# Designing a minibinder for a Thermoproteaceae MutT/nudix family protein

Target sequence: MCLANETPPGGPNTAAVALLLQGGRFLLIKRAEREGDPWSGHVGFPGGHWKPGESLLDTVTREVLEEVGIDLRTAHLMGVMEPDSPMNARDLKVYPFVFELGSVGDIRLGEEVAGYMWVTKSDLVETEWRGRPAFNVMGWIVWGLTYRFIKRAIQCGII

Starting binder: MRLDGFRVDVRALTADGRRVLVTFIPDDPDPSSSFGVVVPNAPSPEDFTEADARAAYERMVRN

Modelled complex:
């Protein structure tokens, strides 16, 4: 099964991201450029690192609200995809939570986000970036962990 | 405001107007197909021109 119903509890070296679905579209964000941030300028799903005292569901809910202004407490959680690790932090396990959204108000971006895009599968153009497989999405380059999550989501029929 | 087949919406993200969100909404309205970019140190929404919107669009699609 491509989606697990049980949510992971969280812990050190874990993070959660949200694959947010609406009307056959999913949300990508571009992170703001920041010195010392390994995710500076990257295109990916909203989300972030686990904090003590949270479940990973708590983590993704907090991060999505902070980053894009979407309240996931009333959203339909479809399940959690298999975790994977970014190449630059191999000990970090990132869990993609898949939500189906209802009506969504205006997007409101937090300080760490430089832009957003609602995209469909057909907007994704396979390309190569620095010798790695990637998507070009209207000029944004998606590679690495997010590329692999999108490929898996397509294989599973999630997007 | 309009730009080449988009309706352009400009909103302040901070009370001082230093960050604005420029949203490009295709003329065939589907809010879920919109995209947006933050412009730091921008003119206020009231002073935002078509040229400012074009520059924001070009930065969005240039990589």
């Amino acid at each position: 099964m491509c989606l697990a119903n049980e949510t992971p509890p969280g812990g050190p070296n874990t993070a959660a991201v949200a694959l947010l679905l609406q009307g056959g579209r999913f949300l990508l964000i571009k992170r703001a450029e920041r010195e010392g941030d390994p995710w500076s300028g990257h295109v990916g799903f909203p989300g972030g690192h686990w904090k003590p005292g949270e479940s990973l569901l708590d983590t993704v809910t907090r991060e999505v609200l902070e980053e894009v202004g979407i309240d996931l407490r009333t959203a339909h959680l479809m399940g959690v995809m298999e975790p994977d690790s970014p190449m630059n932090a191999r000990d970090l396990k990132v869990y993609p939570f898949v939500f189906e959204l209802g009506s969504v108000g205006d997007i409101r971006l937090g300080e760490e986000v430089a832009g957003y895009m609602w995209v469909t599968k057909s907007d994704l153009v396979e390309t190569e970036w620095r010798g790695r497989p990637a998507f070009n999405v209207m000029g944004w380059i998606v590679w690495g962990l997010t590329y692999r999550f999108i490929k898996r989501a397509i294989q599973c029929g999630i997007i | 405001m309009r730009l080449d087949g988009f309706r352009v919406d400009v909103r302040a993200l901070t009370a001082d107007g230093r960050r604005v969100l420029v949203t490009f909404i295709p003329d065939d309205p589907d809010p879920s197909s919109s995209f947006g970019v933050v412009v730091p140190n921008a003119p206020s929404p009231e002073d935002f021109t078509e040229a400012d919107a074009r520059a924001a669009y070009e930065r969005m699609v240039r990589n």

All structures and binding effects here are predictions from modelled interfaces, not measurements.

## The binder's strands and neighbouring loops

Following R11T, R19E, D30N and F35H, the complex is predicted to be less stable. In the starting design, binder Arg11 and Asp30 form salt bridges with target Asp106 and Arg25, Phe35 packs on target Met117, and Arg19 grazes the loop around target Glu111. The variant has no reliable pose. Lost charge pairs, a more polar ring and a new acid near Glu111 could all contribute.

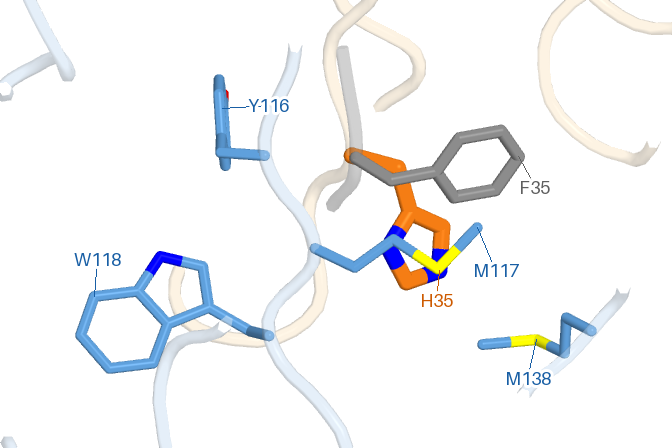
F35H near target Tyr116, Met117, Trp118 and Met138, with the old side chain gray, the new one orange and the target's residues blue. Throughout, dashed lines are the polar contacts of just the one model drawn; the text goes by what most predictions agree on, which may be fewer bonds.

Consider A12G with L21S, a pair predicted to worsen binding. Binder Ala12 lightly touches target Arg108, and Leu21 brushes Ile107, Leu109 and Tyr116. The variant cannot be placed with confidence. Both replacements remove nonpolar material from strands, which may loosen the binder's sheet as well as the interface.

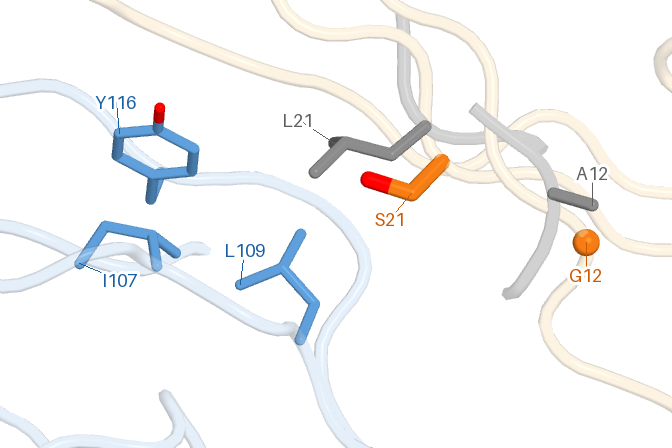
L21S and A12G with target Ile107, Leu109 and Tyr116.

Here L21W, S32D, S33Q and G36R sharply lower predicted binding. Binder Ser32 and Ser33 lie against target Arg25, while Gly36 pairs backbone to backbone with target Tyr116. No dependable pose remains. Large side chains at 21 and 36 may crowd the strand pairing, though neither is tested alone.

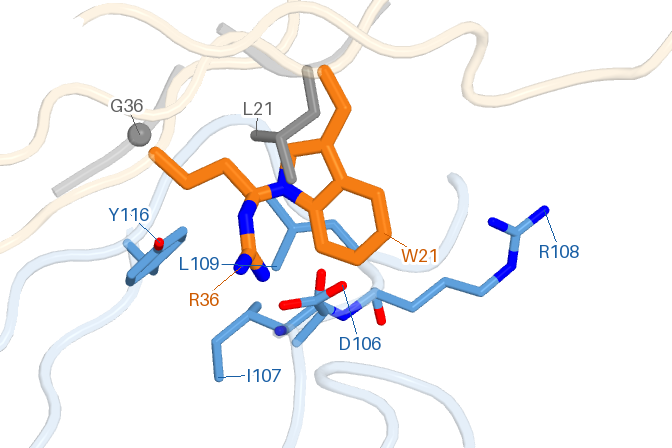
G36R and L21W laid onto the earlier pose, with target Asp106 through Leu109 and Tyr116.

Taken together, F6R, P29A, S34A and S44H make the binder bind no differently in the model. Binder positions 6, 29 and 44 have no lasting target contact before or after. Ala34 loses the serine's hydrogen bond to target Tyr116 but keeps its backbone pairing with Trp118, and binder Ser33 gains a bond to target Arg25. The hydroxyl at 34 appears dispensable in this setting.

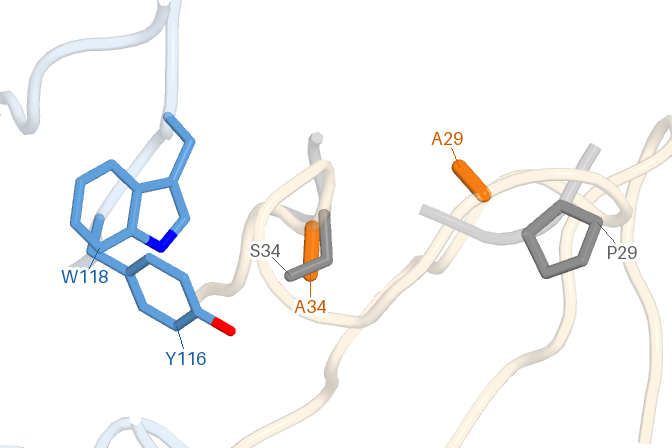
S34A and P29A with target Tyr116 and Trp118.

## Along the target's 106–114 stretch

Judged against the working design, still the starting sequence, L13F confers essentially no change in predicted binding. The binder's loop residue Leu13 only skims target Arg108 and Leu109, whereas phenylalanine packs on Leu109 and Glu111. Binder Met60 meanwhile loses its backbone hydrogen bond to target Trp140, perhaps offsetting the gain. Leucine stays.

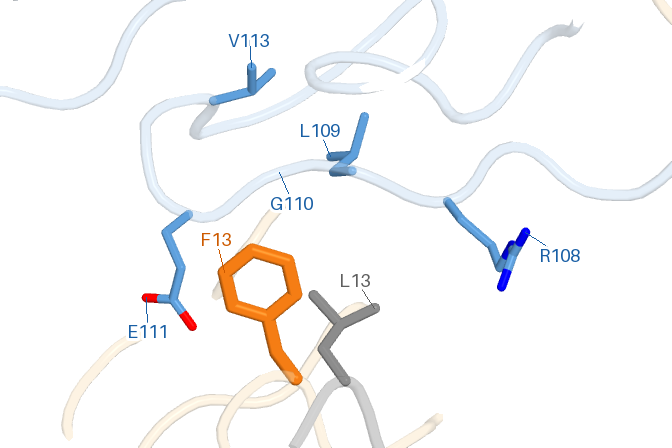
L13F with target Arg108 through Glu111 and Val113.

With R11K, L13V, V38P and M60H, the modelled association deteriorates greatly, and no convincing pose emerges. Binder Val38 pairs its backbone with target Ala114, and Met60, in the helix, packs on target Met117 and Trp140. Proline lacks an amide hydrogen and fits strands poorly, so it is one plausible cause among the four.

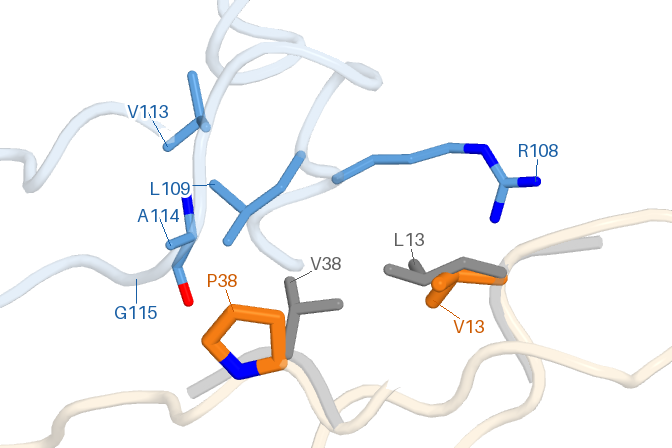
V38P and L13V laid onto the earlier pose, with target Arg108, Leu109 and Val113 through Gly115.

Following V38A, the complex is predicted to be far more stable. Alanine gives up valine's packing on target Leu109 and Ala114 but preserves the backbone pairing with Ala114. Binder Leu13 now packs on target Arg108, and Arg19 hydrogen-bonds to the backbone of target Leu109 and Val113. The smaller side chain probably lets this target loop settle against the binder, which is worth more than valine's own contacts. V38A enters the working design.

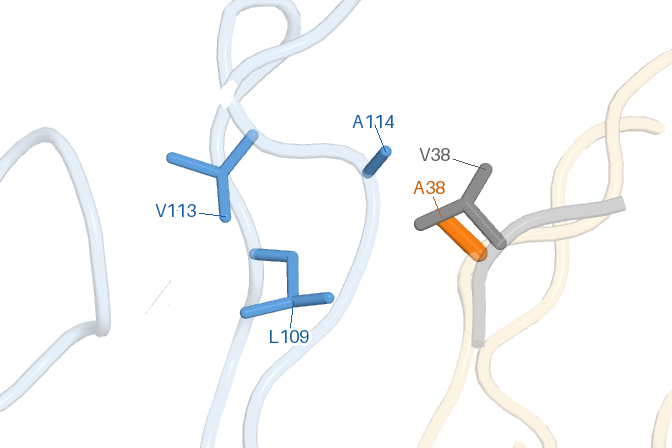
V38A with target Leu109, Val113 and Ala114.

Consider R19E, F35Y, G36V and A38S, which together greatly worsen predicted binding and leave the pose uncertain. Binder Arg19 donates hydrogen bonds to the backbone of target Leu109, Gly110 and Val113, a role glutamate cannot fill. The other replacements add bulk or polarity to the strand that pairs with the target and may compound the loss.

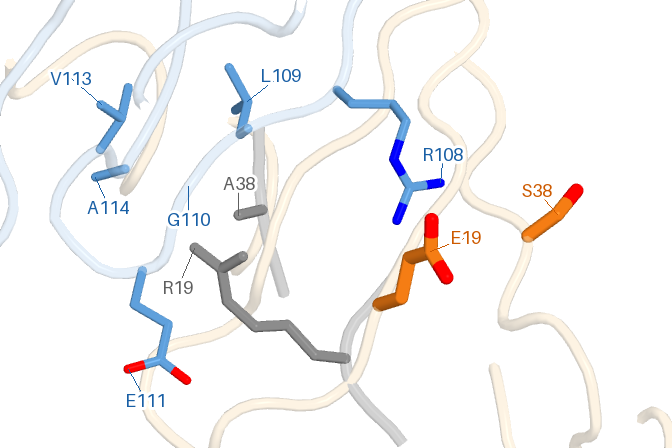
R19E and A38S laid onto the earlier pose, with target Arg108 through Glu111, Val113 and Ala114.

Here R19Y, S33Y, V37M and M60V lower computed binding steeply, with no trustworthy pose. They remove the binder arginine that holds the target loop, enlarge the residue beside target Arg25, lengthen one near Ala114 and Gly115, and shorten the one on Met117 and Trp140. Their effects cannot be separated.

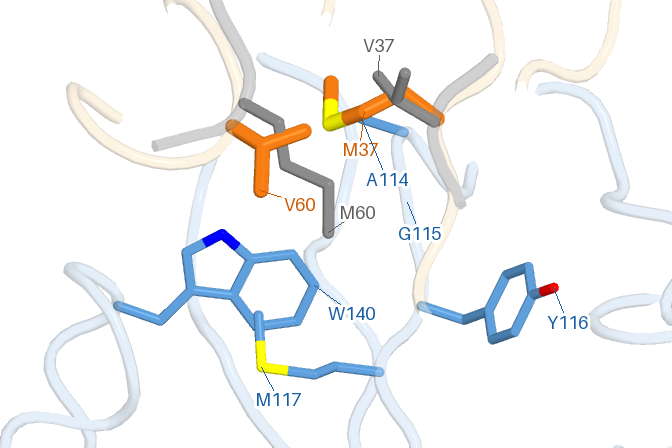
M60V and V37M with target Ala114 through Met117 and Trp140.

L21V and S32M make the binder bind much worse in the model. Binder Leu21 now packs on target Ile107, Leu109 and Tyr116, but valine reaches only Leu109. Met32 trades serine's packing on target Gln22 for a glancing touch on Arg25, and binder Ser34 loses its bond to Tyr116. An underfilled hydrophobic patch is a likely contributor.

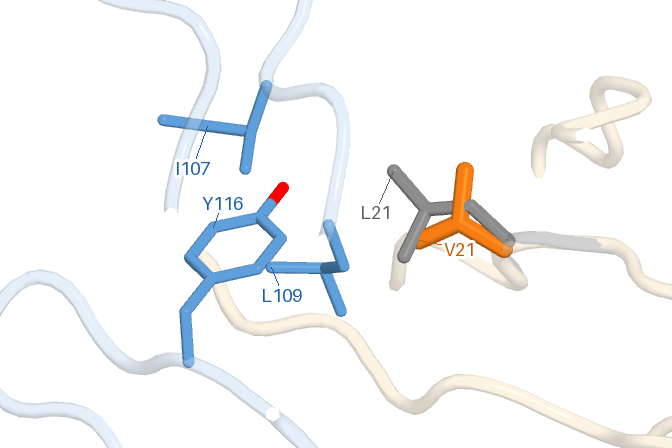
L21V with target Ile107, Leu109 and Tyr116.

Judged against the working design, L13A confers diminished predicted binding. Binder Leu13 packs on target Arg108 and bonds to it through its own backbone, while alanine keeps no stable contact. The side chain apparently helps hold that backbone in position.

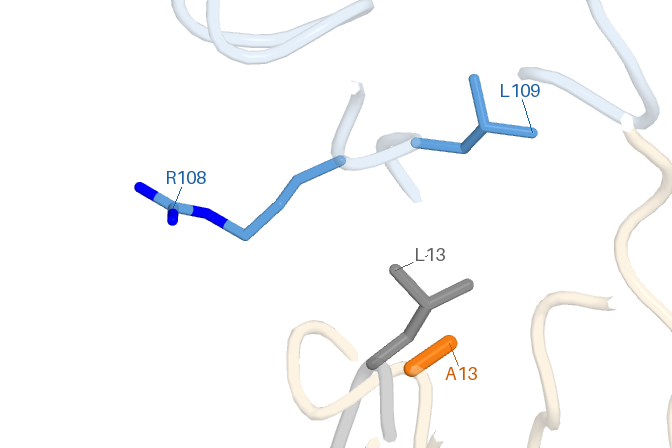
L13A with target Arg108 and Leu109.

With L13H, the modelled association deteriorates severely. Histidine leaves target Arg108 to pack on Leu109 and bond to its backbone. Binder Ser32, Ser33 and Asn63 gain hydrogen bonds, while Ser33 loses packing on target Arg25 and Ser34 its bond to Tyr116. These exchanges do not explain so large a drop. Given the earlier tolerance of phenylalanine, position 13 seems to prefer a sizeable nonpolar group.

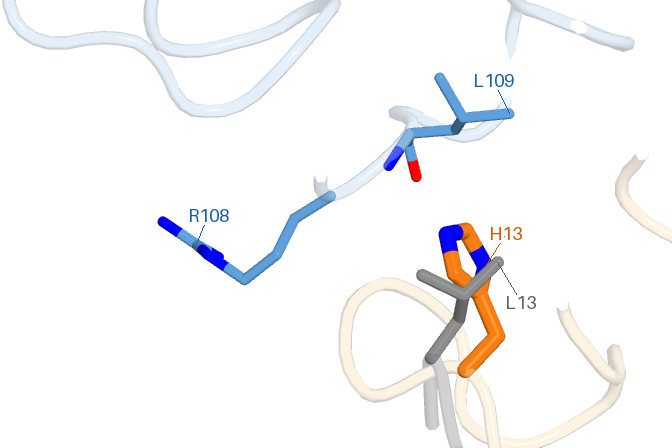
L13H with target Arg108 and Leu109.

## The binder's helix and central sheet

Following T23D, S44R, M60F and V61R, the complex is predicted to be more stable. Where binder Thr23 hardly met target Tyr116, aspartate packs on it and forms a hydrogen bond, while binder Ser34 loses its own. Phe60 retains methionine's contacts with target Met117 and Trp140 and adds Met138. Binder Arg44 stays clear of the target, and Arg61 only brushes Met138.

Binder Arg11, Ala12 and Pro29 also gain hydrogen bonds, to target Ile107, Arg108 and Arg25 respectively. An acceptor for the tyrosine hydroxyl and a broader hydrophobic surface are both plausible benefits, but neither is isolated. All four replacements are carried forward.

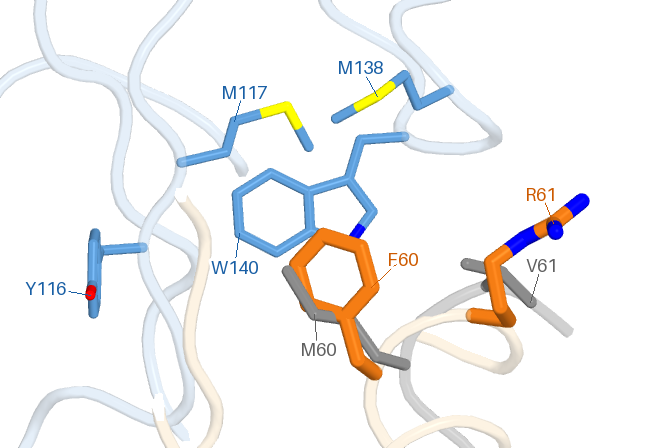
M60F and V61R with target Tyr116, Met117, Met138 and Trp140.

Consider R19E, L21P, F35L and F60L, which are expected to worsen binding drastically. No credible pose is found. The variant loses the binder's hydrogen-bond donor at 19, puts proline in a strand, and shrinks both aromatic residues covering target Met117 and Met138. Any of these could matter.

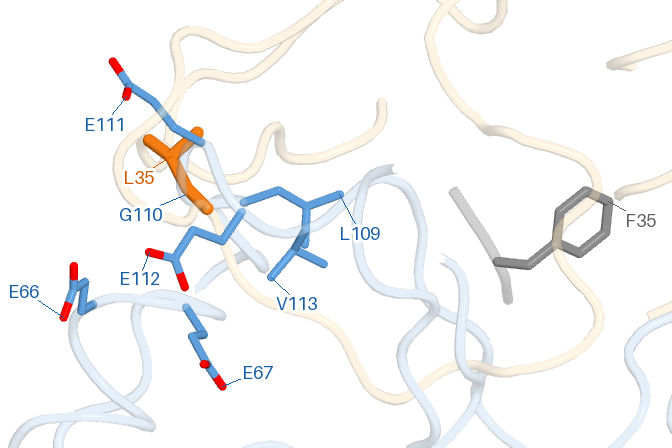
F35L laid onto the earlier pose, with target Glu66, Glu67 and Leu109 through Val113.

## Polar contacts and the interface rim

Here S32T keeps predicted binding about steady. Binder Ser32 bonds through its backbone to target Arg25, whereas threonine makes only faint contact. That bond at the rim seems to contribute little, and serine is retained.

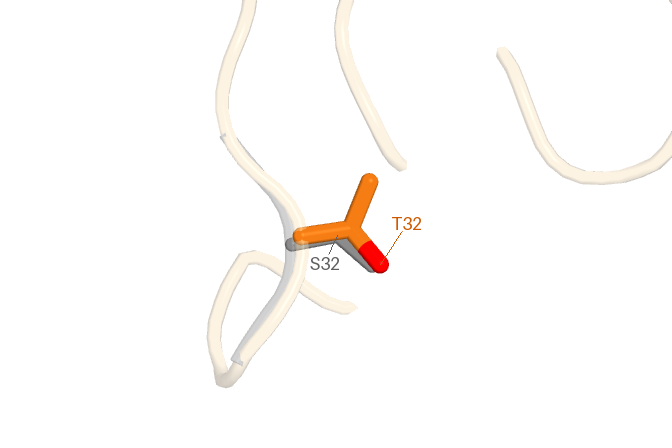
S32T, with no target residue close enough to draw.

R19N and D23V make the binder bind far worse in the model. Asn19 loses arginine's hydrogen bonds to the target loop and its packing on Glu111, probably because it is too short. Val23 cannot hydrogen-bond to target Tyr116 and scarcely meets it. Binder Ser34 regains its bond to that tyrosine, but Arg11, Ala12 and Pro29 lose the bonds they had gained, suggesting that the disturbance spreads.

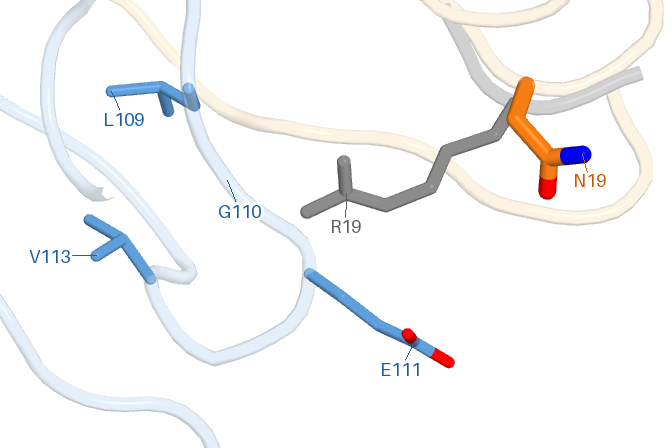
R19N with target Leu109, Gly110, Glu111 and Val113.

Judged against the working design, R19Y with N63Y confers greatly diminished predicted binding. Binder Tyr19 merely grazes target Glu111 and Val113, without arginine's bonds to the loop backbone. At the binder's end, Tyr63 packs on target Lys30 in place of a backbone hydrogen bond. Losing Arg19 is the likelier cause, although it is never replaced alone.

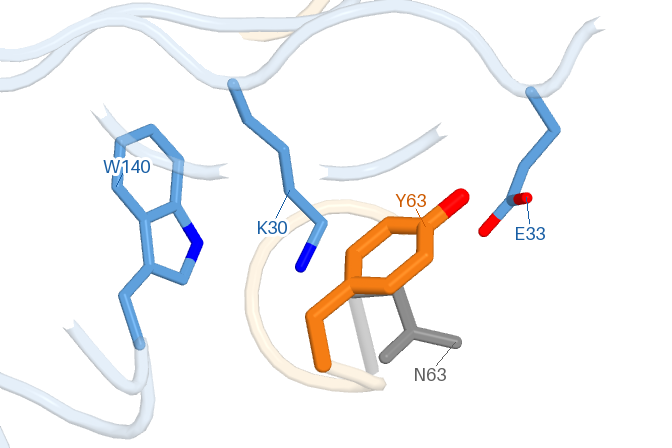
N63Y with target Lys30, Glu33 and Trp140.

With S33Q and G36M, the modelled association deteriorates sharply and the pose becomes unreliable. Binder Ser33 nestles against target Arg25 and Trp118, hydrogen-bonding to both, and Gly36 pairs with target Tyr116. Either site may lack room for a longer side chain.

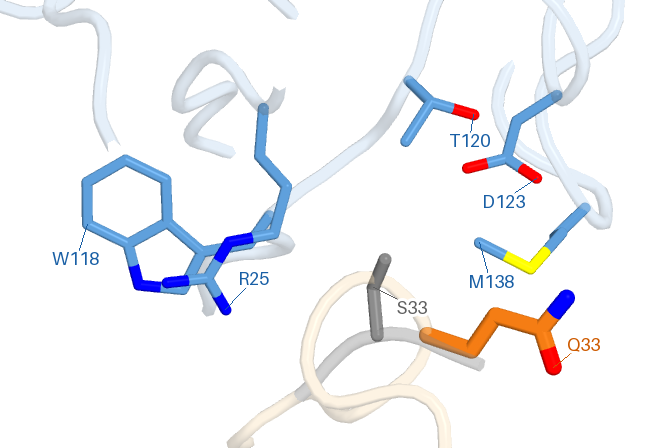
S33Q with target Arg25, Trp118, Thr120, Asp123 and Met138.

Following V20R and P31E, the complex is predicted to be more stable. Binder position 20 has no persistent target contact either way, and Glu31 loses proline's slight touch on target Arg25. Binder Leu13 gains packing on target Leu109, while Ser33 loses its bond to the Trp118 backbone and Ala38 some packing on Ala114. The contacts do not explain the gain, which may be indirect. Both replacements are kept.

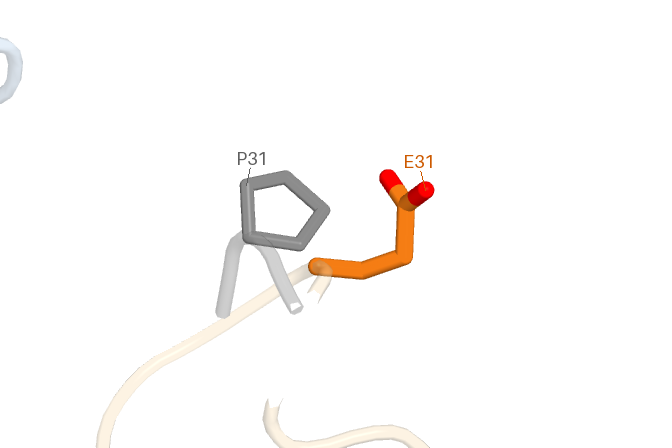
P31E, with no target residue close enough to draw.

## What the target wants

The best design carries V20R, T23D, P31E, V38A, S44R, M60F and V61R. It has a confidently modelled interface and far better predicted binding than the start.

Final binder: MRLDGFRVDVRALTADGRRRLVDFIPDDPDESSSFGVAVPNAPRPEDFTEADARAAYERFRRN

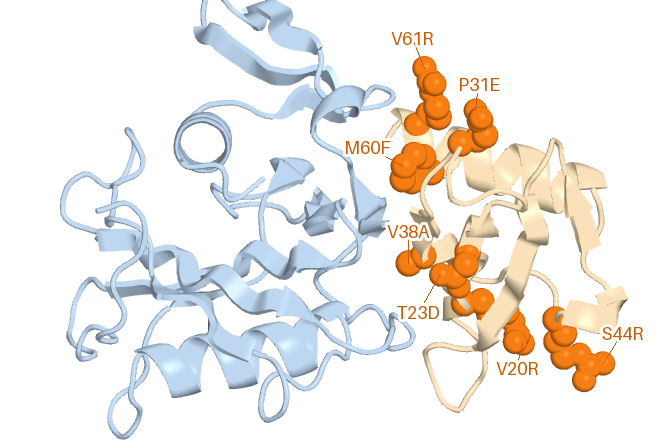
The final complex, with the target pale blue, the binder pale orange and side chains that differ from the start as orange spheres.

The predictions favor a binder whose residues 34, 36 and 38 pair through their backbones with target Trp118, Tyr116 and Ala114. Small side chains suit this strand at 36 and 38. Alanine at 38 has the clearest support, while the case for Gly36 rests on combined replacements.

At the target's 108–113 loop, the models favor a large nonpolar residue at binder position 13 and arginine at 19, reaching the loop backbone. Leu21 covers target Leu109 and Tyr116, with Asp23 bonding to that tyrosine. Phe35 and Phe60 cover the hydrophobic surface of target Met117, Met138 and Trp140, and a small polar Ser33 fits beside Arg25 and Trp118.

The predictions argue against alanine or histidine at binder position 13. Less directly, they discourage replacing Arg19 or Leu21, adding bulk at 33 or 36, and putting proline in the strands.